The target is an AAA+ ATPase domain-containing protein from Perkinsus, possibly a single domain of it.

Target sequence: MKYLITGAPGVGKTTLCLKVLGELQKAGVPCQGFITKEVRNPETHSRDGFDLISLDGGIHVPLARIGYPGPRVGRYGVCLDDFERNALPLLDAMHAERKDGCVVILDEIGKMESCSEQFEPKALRILTGRRPCLATIAQKGGGVIAAAKKLAGINLIEVTPSNRDKLVSELYLNLCRDC

Starting nanobody binder, numbered sequentially along the chain: DVQLVESGGGLVQAGGSLRLSCAASGFTLSTSVMYWGRQAPGKGREWVSGIYGNGGTTAYASSVKGRFTISRDNAKNTLYLQMNNLKPEDTALYYCVKDGFSLNRLIRGEPLEYYWGQGTQVTVSS

The two are predicted to dock like this:
Amino acid sequence: MKYLITGAPGVGKTTLCLKVLGELQKAGVPCQGFITKEVRNPETHSRDGFDLISLDGGIHVPLARIGYPGPRVGRYGVCLDDFERNALPLLDAMHAERKDGCVVILDEIGKMESCSEQFEPKALRILTGRRPCLATIAQKGGGVIAAAKKLAGINLIEVTPSNRDKLVSELYLNLCRDC
Amino acid sequence: DVQLVESGGGLVQAGGSLRLSCAASGFTLSTSVMYWGRQAPGKGREWVSGIYGNGGTTAYASSVKGRFTISRDNAKNTLYLQMNNLKPEDTALYYCVKDGFSLNRLIRGEPLEYYWGQGTQVTVSS
């Protein structure tokens, strides 16, 4: 019922998450949470940053940008104030609503999100709750990344090019069964 | 149809100011992610500033932060870029840009789509 998807950068963790979300939506299964969308330069297609988008469409804010004056992850400055103003209340509302059968989607429990100290306890509370969860998680990292992988009842799955397409059906069916 | 018509460009001395406008139609401005982009002579396009739907959160390229301010007037369906303390390197064709994002499109893996206006020229003389 609790799935953490890890793997090498660029292996397709977000794509897997989006495909499972698509199958859940086709089945009429309610979902809450957020996903991460790349923002790319219009000429070179290089990554300029990332946006955070809630599944209900109510939140669409920057997560990180090259040159943004915030905590650094690689080339990116994290838009910490926007993240904490928008993502943390979303997690609180999801916990307070306690909707049984509503699948929680968290893309990503990663280094950028880990820049928020408040994110860790809220994310862990969701992962230890009653609702089915699908989260993508950074392959390496401390704090919430390490803590989430150690939770009891967590199904940690490493995604590879060889298994990613098969996983869509398995994850969808198992998450749908817990609805 | 999405339509974006920029105006307010012109010739200005270094240190001066201009306010660009973008008249938008065919969509709801208040819930859209909007950008200003620019293309300097002989260079590729780059993002300048963005304004996001939730509470009007804004983002800026480091080269313009503190000098440029993006805003919108939802009643007039108009996006603005206030440009202060202009420098010769700000000389460019400035575009109003709408993010064509929809969650369903992202889920289906469809290409990212941006709607670009025709642009308004800003020339900053030394």

All structures and outcomes here are computed predictions about the binding interface, and none is a measurement.

Does the binder bind the target better with T57V and L106D? In CDR2, T57 lies against target P62 and hydrogen-bonds to target D82. In CDR3, L106 rests on target L18 and I35.

Prediction: No, far worse. The mutant finds no reliable binding position, and the starting design remains the incumbent. Valine lacks threonine's hydroxyl, and aspartate brings a charge to a hydrophobic patch. Either could contribute.

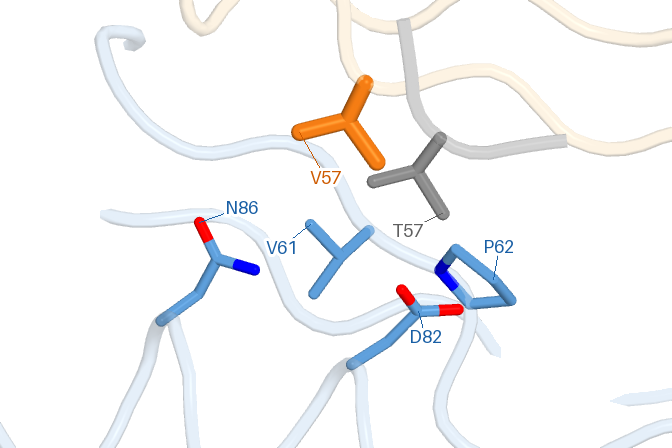
T57V beside target V61, P62, D82 and N86, with the old side chain in gray, the new one in orange and target residues in blue. Throughout, dashed lines are the polar contacts of just the one model drawn; the text goes by what most predictions agree on, which may be fewer bonds.

Does the V33G mutant bind more tightly than the incumbent? V33, in CDR1, sits against H60 on a target strand.

Prediction: No; binding is much weaker. No dependable complex emerges. Glycine removes the side chain that meets the histidine ring and makes the backbone more flexible, and both effects may unsettle the binding surface.

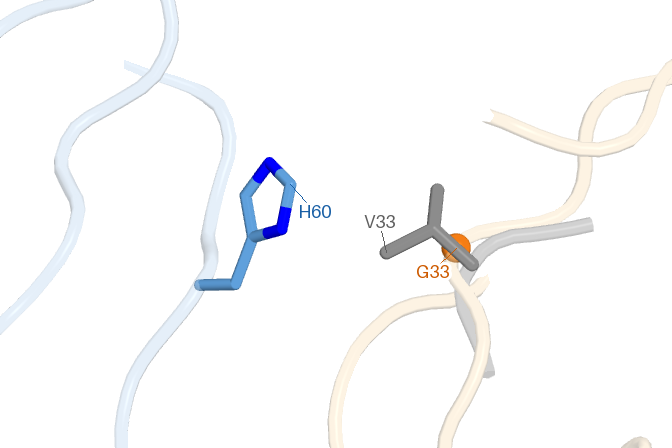
V33G beside target H60.

Is binding diminished in the N54E mutant? N54, in CDR2, hydrogen-bonds to the backbone of target G58 and H60 and touches target I59 and V61.

Prediction: Yes, diminished. E54 makes no lasting contact. Binder Y52 also loses its hydrogen bond to target D51, and framework W47 lets go of target R40 and P42. Asparagine's short amide can both donate and accept hydrogen bonds, which probably suits this exposed backbone better than a longer side chain that only accepts them.

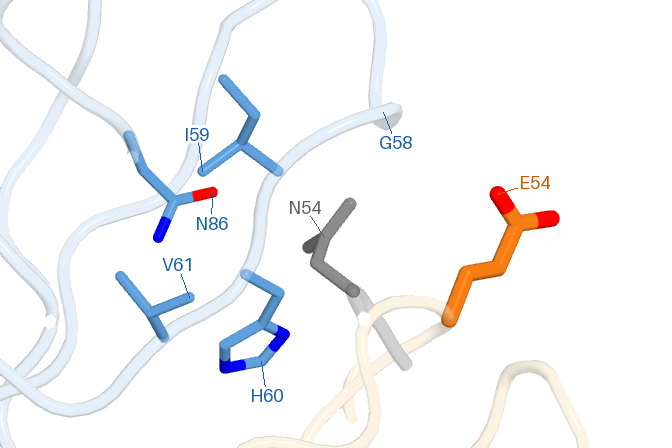
N54E near target G58, I59, H60 and V61.

Is Y52E likely to make the binder stickier? Y52, in CDR2, hydrogen-bonds to target D51 and R65 and lies across target D51, H60, V61 and P62.

Prediction: No, likely far less sticky. The model cannot place this mutant with confidence. Glutamate could in principle pair with target R65, but it gives up the broad ring and brings a negative charge near target D51.

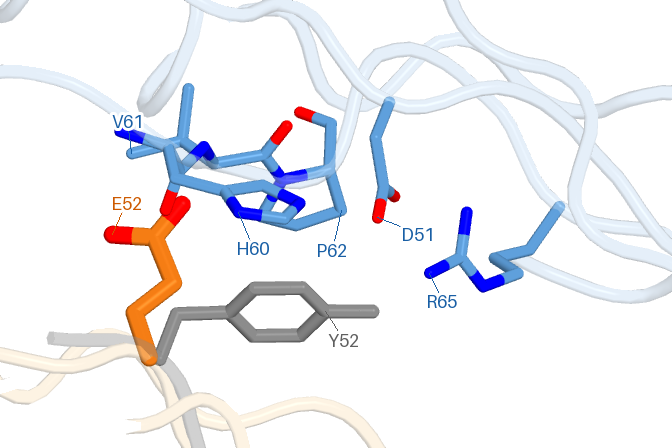
Y52E laid onto the earlier design's pose, with target D51, H60, V61, P62 and R65.

Does the binder bind better with Y52I? This change replaces the same tyrosine, which covers target H60 to P62 and bonds to target D51 and R65.

Prediction: No, far worse. Again there is no trustworthy pose. Isoleucine is uncharged, so repulsion cannot be the whole story at this position. The site seems to need a flat ring, a hydrogen-bond donor, or both.

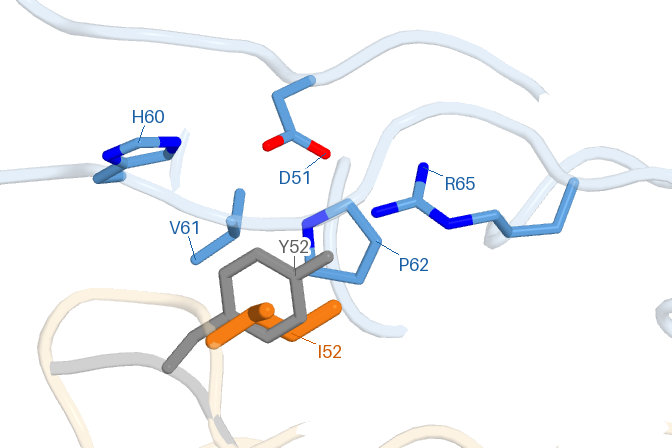
Y52I laid onto the earlier design's pose, with target D51, H60, V61, P62 and R65.

Does the mutant with V33L and Y52L bind more tightly than the incumbent? Both original residues touch target H60, and Y52 also supplies the hydrogen bonds to target D51 and R65.

Prediction: No; binding is much weaker. The complex has no well-defined arrangement. Leucine cannot make tyrosine's polar contacts, and the extra bulk at binder position 33 may cause crowding, but this pair does not separate the two effects.

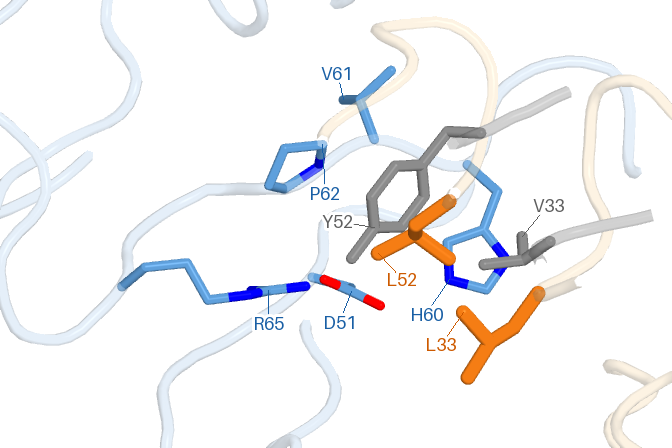
Y52L and V33L with target D51, H60, V61, P62 and R65.

Is binding diminished with N54D and Y114W? N54 holds the backbone of target G58 and H60, while Y114, in CDR3, only grazes target K37.

Prediction: Yes, greatly diminished. No credible docking is found. Aspartate keeps asparagine's shape but cannot donate a hydrogen bond to a backbone carbonyl. That is a plausible cause, although the larger ring at binder position 114 may share the blame.

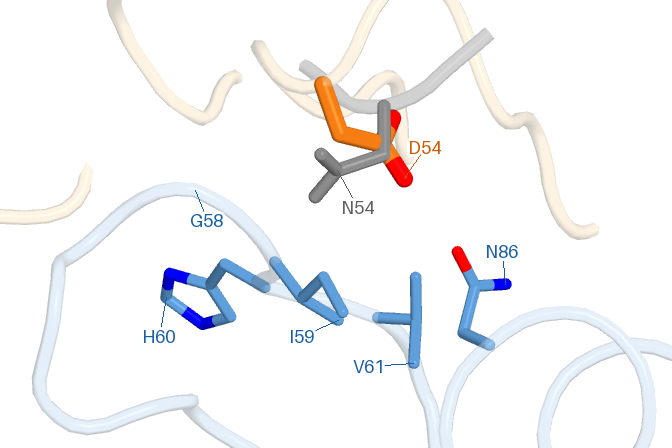
N54D near target G58, I59, H60 and V61.

Are N54Q and L103F likely to make the binder stickier? N54 bonds to the target backbone at G58 and H60, and L103, in CDR3, nestles against target I35 and L55.

Prediction: No, likely less sticky. F103 spreads over target I35, I53, S54 and L55, and binder I107 reaches target G22, but binder F101 leaves target H60. Q54 merely brushes target G58. Its amide may sit one carbon too far out, and the lost hydrogen bonds could outweigh the added packing. Neither change is tested alone.

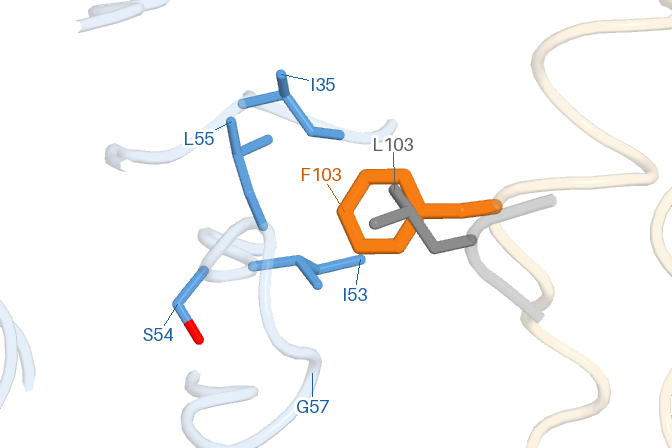
L103F among target I35, I53, S54 and L55.

Does the binder bind better with Y52L alone? The tyrosine's partners are target D51, H60, V61, P62 and R65, and this time binder V33 stays in place.

Prediction: No, far worse. The binding position is again uncertain. Y52L is thus enough to account for the earlier double mutant's result, leaving the effect of V33L unknown. As with isoleucine, hydrophobicity alone appears a poor substitute for the tyrosine.

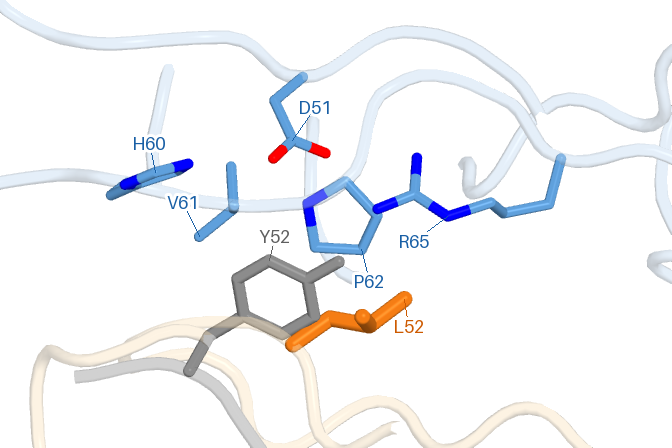
Y52L with target D51, H60, V61, P62 and R65.

Does the mutant with T57V and F101V bind more tightly than the incumbent? T57 touches target P62 and hydrogen-bonds to target D82. F101, in CDR3, spans target K37, I53 and H60.

Prediction: No; binding is weaker. V57 keeps both neighbors but loses the hydrogen bond, V101 reaches only target K37, and binder W47 parts from target R40 and P42. Either change could be costly. Since a pose survives here with V57, L106D looks the likelier cause of the first mutant's collapse.

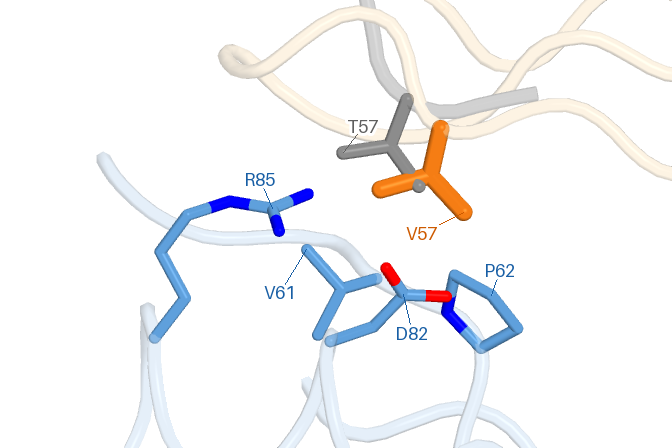
T57V beside target V61, P62, D82 and R85.

Is binding diminished with Y52W and N104Q? Y52 covers target H60 to P62 and bonds to target D51 and R65. N104, in CDR3, has only a glancing contact with Q25 on a target helix.

Prediction: No; it is enhanced, and this mutant becomes the incumbent. W52 keeps a hydrogen bond to target D51 and packs against target H60, V61, P62 and R65. Q104 hydrogen-bonds to target Q25. Tryptophan offers the ring and donor that glutamate, isoleucine and leucine lack, and glutamine adds reach. The gain may come from either or both.

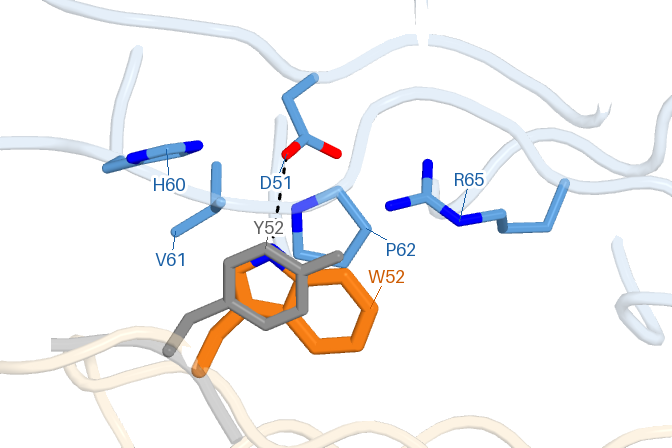
Y52W with target D51, H60, V61, P62 and R65.

Is N54S likely to make the binder stickier? In the new incumbent, N54 still bonds to the backbone of target G58 and H60 and touches target V61.

Prediction: No, likely far less sticky. S54 has no persistent partner, and binder W47 loses its hydrogen bond to the backbone of target R40. Serine is probably too short to bridge the two backbone sites. Together with the other replacements, this suggests that both asparagine's length and its amide matter.

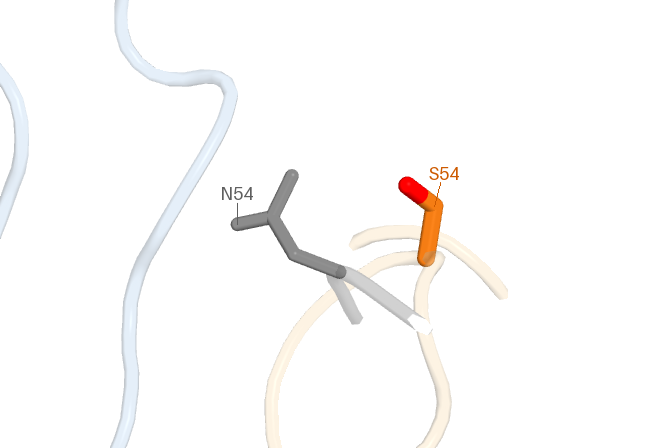
N54S, with the old binder laid onto the new pose and no target residue close enough to draw.

Does the binder bind better with L29I? L29, in CDR1, makes no sustained contact with the target.

Prediction: No, about the same, so the change is not kept. I29 also stays clear of the target. Exchanging similar hydrophobic residues away from the interface would be expected to do little.

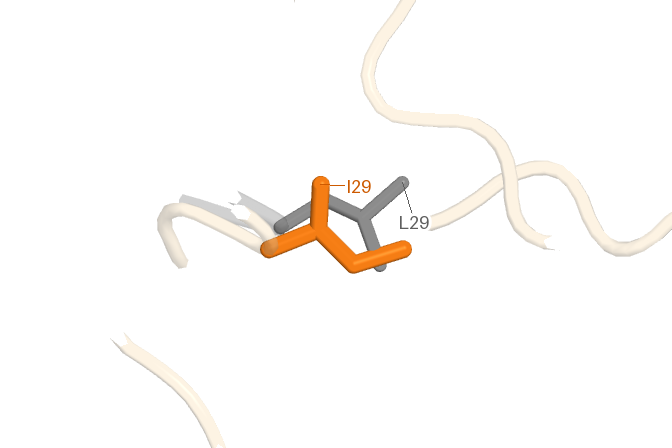
L29I, with no target residue close enough to draw.

Does the L112P mutant bind more tightly than the incumbent? L112, in CDR3, just skims target K37.

Prediction: Yes, it binds more tightly, and L112P is carried forward. P112 has no regular contact with the target, so contacts do not explain the gain. Proline restricts the backbone and might hold CDR3 in a useful shape, but that is conjecture.

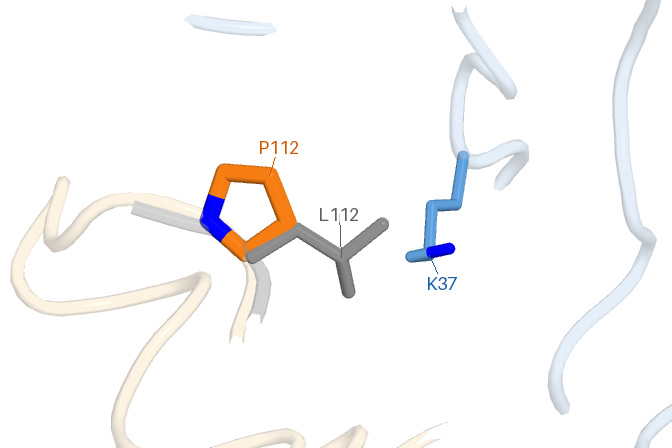
L112P near target K37.

Is binding diminished in the L106W mutant? In the incumbent, L106 of CDR3 touches only L18 on a target helix.

Prediction: No; it is enhanced, and L106W joins the incumbent. W106 extends from helical T14 and L18 to strand residues I35 and K37 of the target. Elsewhere, binder Y35 gains a hydrogen bond to target R65, while framework R45 and W47 pick up target P42 and D48, respectively. The large ring probably fills the space between helix and strand more completely than leucine.

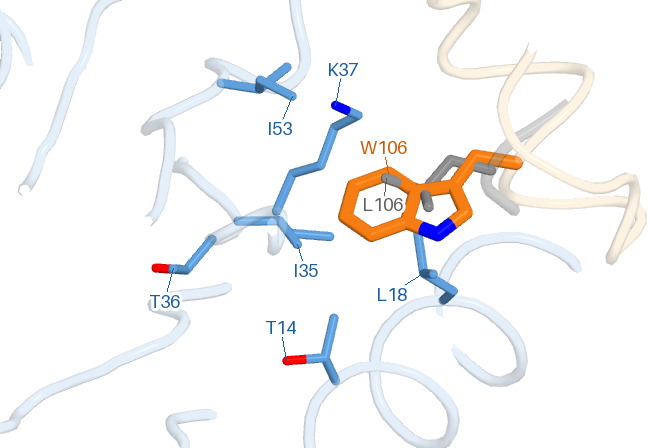
L106W among target T14, L18, I35 and K37.

Are F101Y and W106I likely to make the binder stickier? F101 lies on target K37, I53 and H60, and W106 on target T14, L18, I35 and K37.

Prediction: No, likely far less sticky. Y101 retains only target K37, and I106 only target L18 and K37. The binder appears to shift: its framework leaves target R40 and P42, and new contacts with target D51, R65 and G67 do not compensate. Isoleucine covers less surface, and tyrosine's hydroxyl may fit poorly near target I53, but their shares cannot be separated.

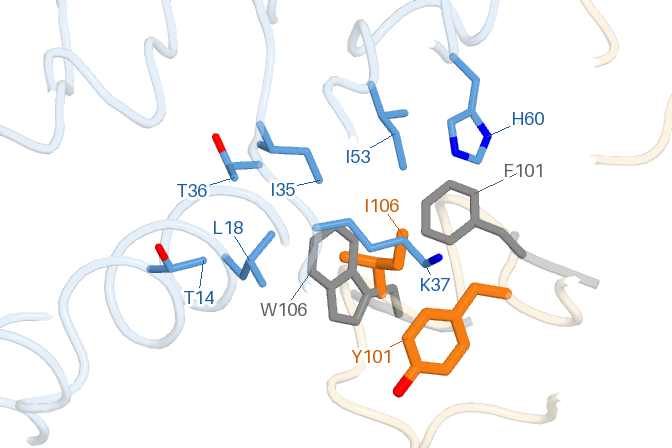
W106I and F101Y with target T14, L18, I35, K37, I53 and H60.

Does the binder bind better with Y35E? Binder Y35, in CDR1, hydrogen-bonds to R65 on a target strand.

Prediction: No, about the same, and the incumbent keeps its tyrosine. E35 forms a salt bridge with target R65. Binder W47 moves onto target R65 and Y68, and binder S62 makes a backbone hydrogen bond with target G67, while framework contacts with target R40 and P42 disappear. The gains and losses seem to cancel.

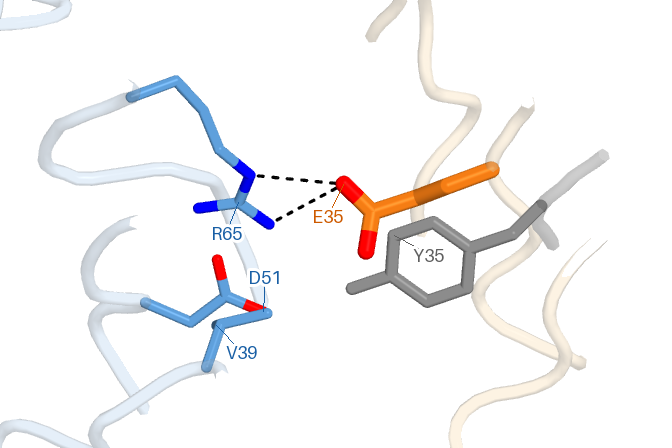
Y35E near target V39, D51 and R65.

Does the L103T mutant bind more tightly than the incumbent? L103, in CDR3, now rests only on L55 in a target loop.

Prediction: No, binding is essentially unchanged, and leucine stays. T103 touches target L18 and I35 and hydrogen-bonds to the backbone of target L55. Neighbors rearrange: binder F101 trades target H60 for I35, binder W106 trades target T14 for T15, and binder Q104 bonds to target Q25. Binder D99 loses its salt bridge with target K37. This looks like an even exchange.

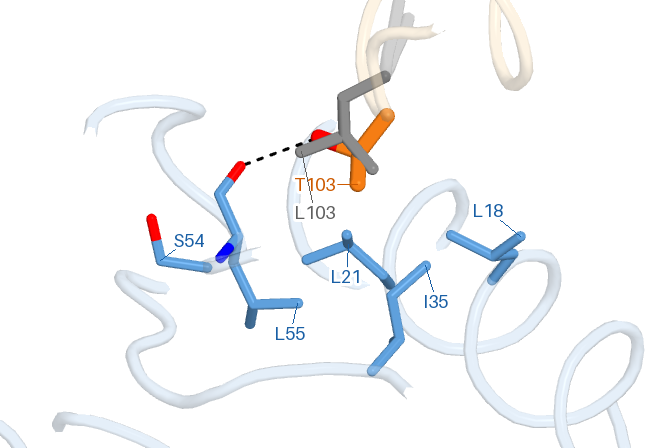
L103T among target L18, L21, I35 and L55.

The best design carries Y52W, N104Q, L112P and L106W. It is predicted to bind far better than the starting design, with a confidently modelled interface.

Final sequence: DVQLVESGGGLVQAGGSLRLSCAASGFTLSTSVMYWGRQAPGKGREWVSGIWGNGGTTAYASSVKGRFTISRDNAKNTLYLQMNNLKPEDTALYYCVKDGFSLQRWIRGEPPEYYWGQGTQVTVSS

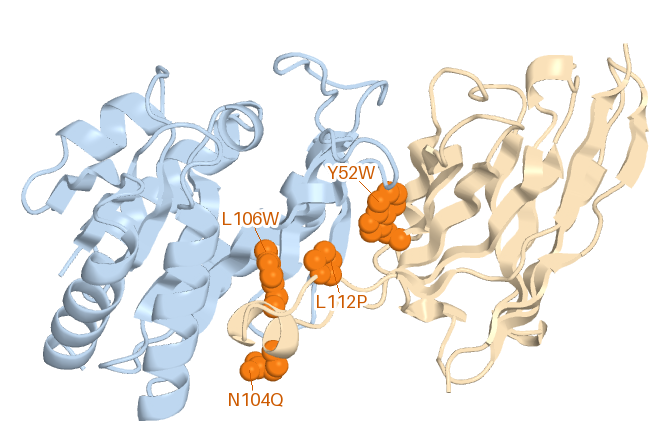
The whole final complex, with the target in pale blue, the binder in pale orange and side chains that differ from the start as orange spheres.

The predictions favor a firm hold on the target stretch from G58 to R65. Binder position 52 wants an aromatic ring that covers target H60 to P62 and donates a hydrogen bond to target D51, as tryptophan and tyrosine do. Position 54 wants asparagine for the backbone of target G58 and H60. Binder V33, against target H60, and T57, bonded to target D82, are worth retaining, though T57 is never changed alone.

In CDR3, the predictions favor large hydrophobic side chains: tryptophan at 106 between the target's helix and strand, and probably phenylalanine at 101 over target K37, I53 and H60. Proline at 112 helps for reasons that remain unclear. The value of Q104 is uncertain, because it arrives with W52 and its hydrogen bond is absent from the final model. There is more freedom at binder positions 29, 35 and 103, where isoleucine, glutamate and threonine, respectively, are tolerated.

The predictions argue against glycine at binder position 33, acidic or aliphatic residues at 52, and every replacement tried at 54. Mutants that shrink 101 or put aspartate or isoleucine at 106 also fare poorly, though always alongside another change. A new salt bridge or a wider contact patch does not ensure a predicted gain when existing contacts are lost along the way.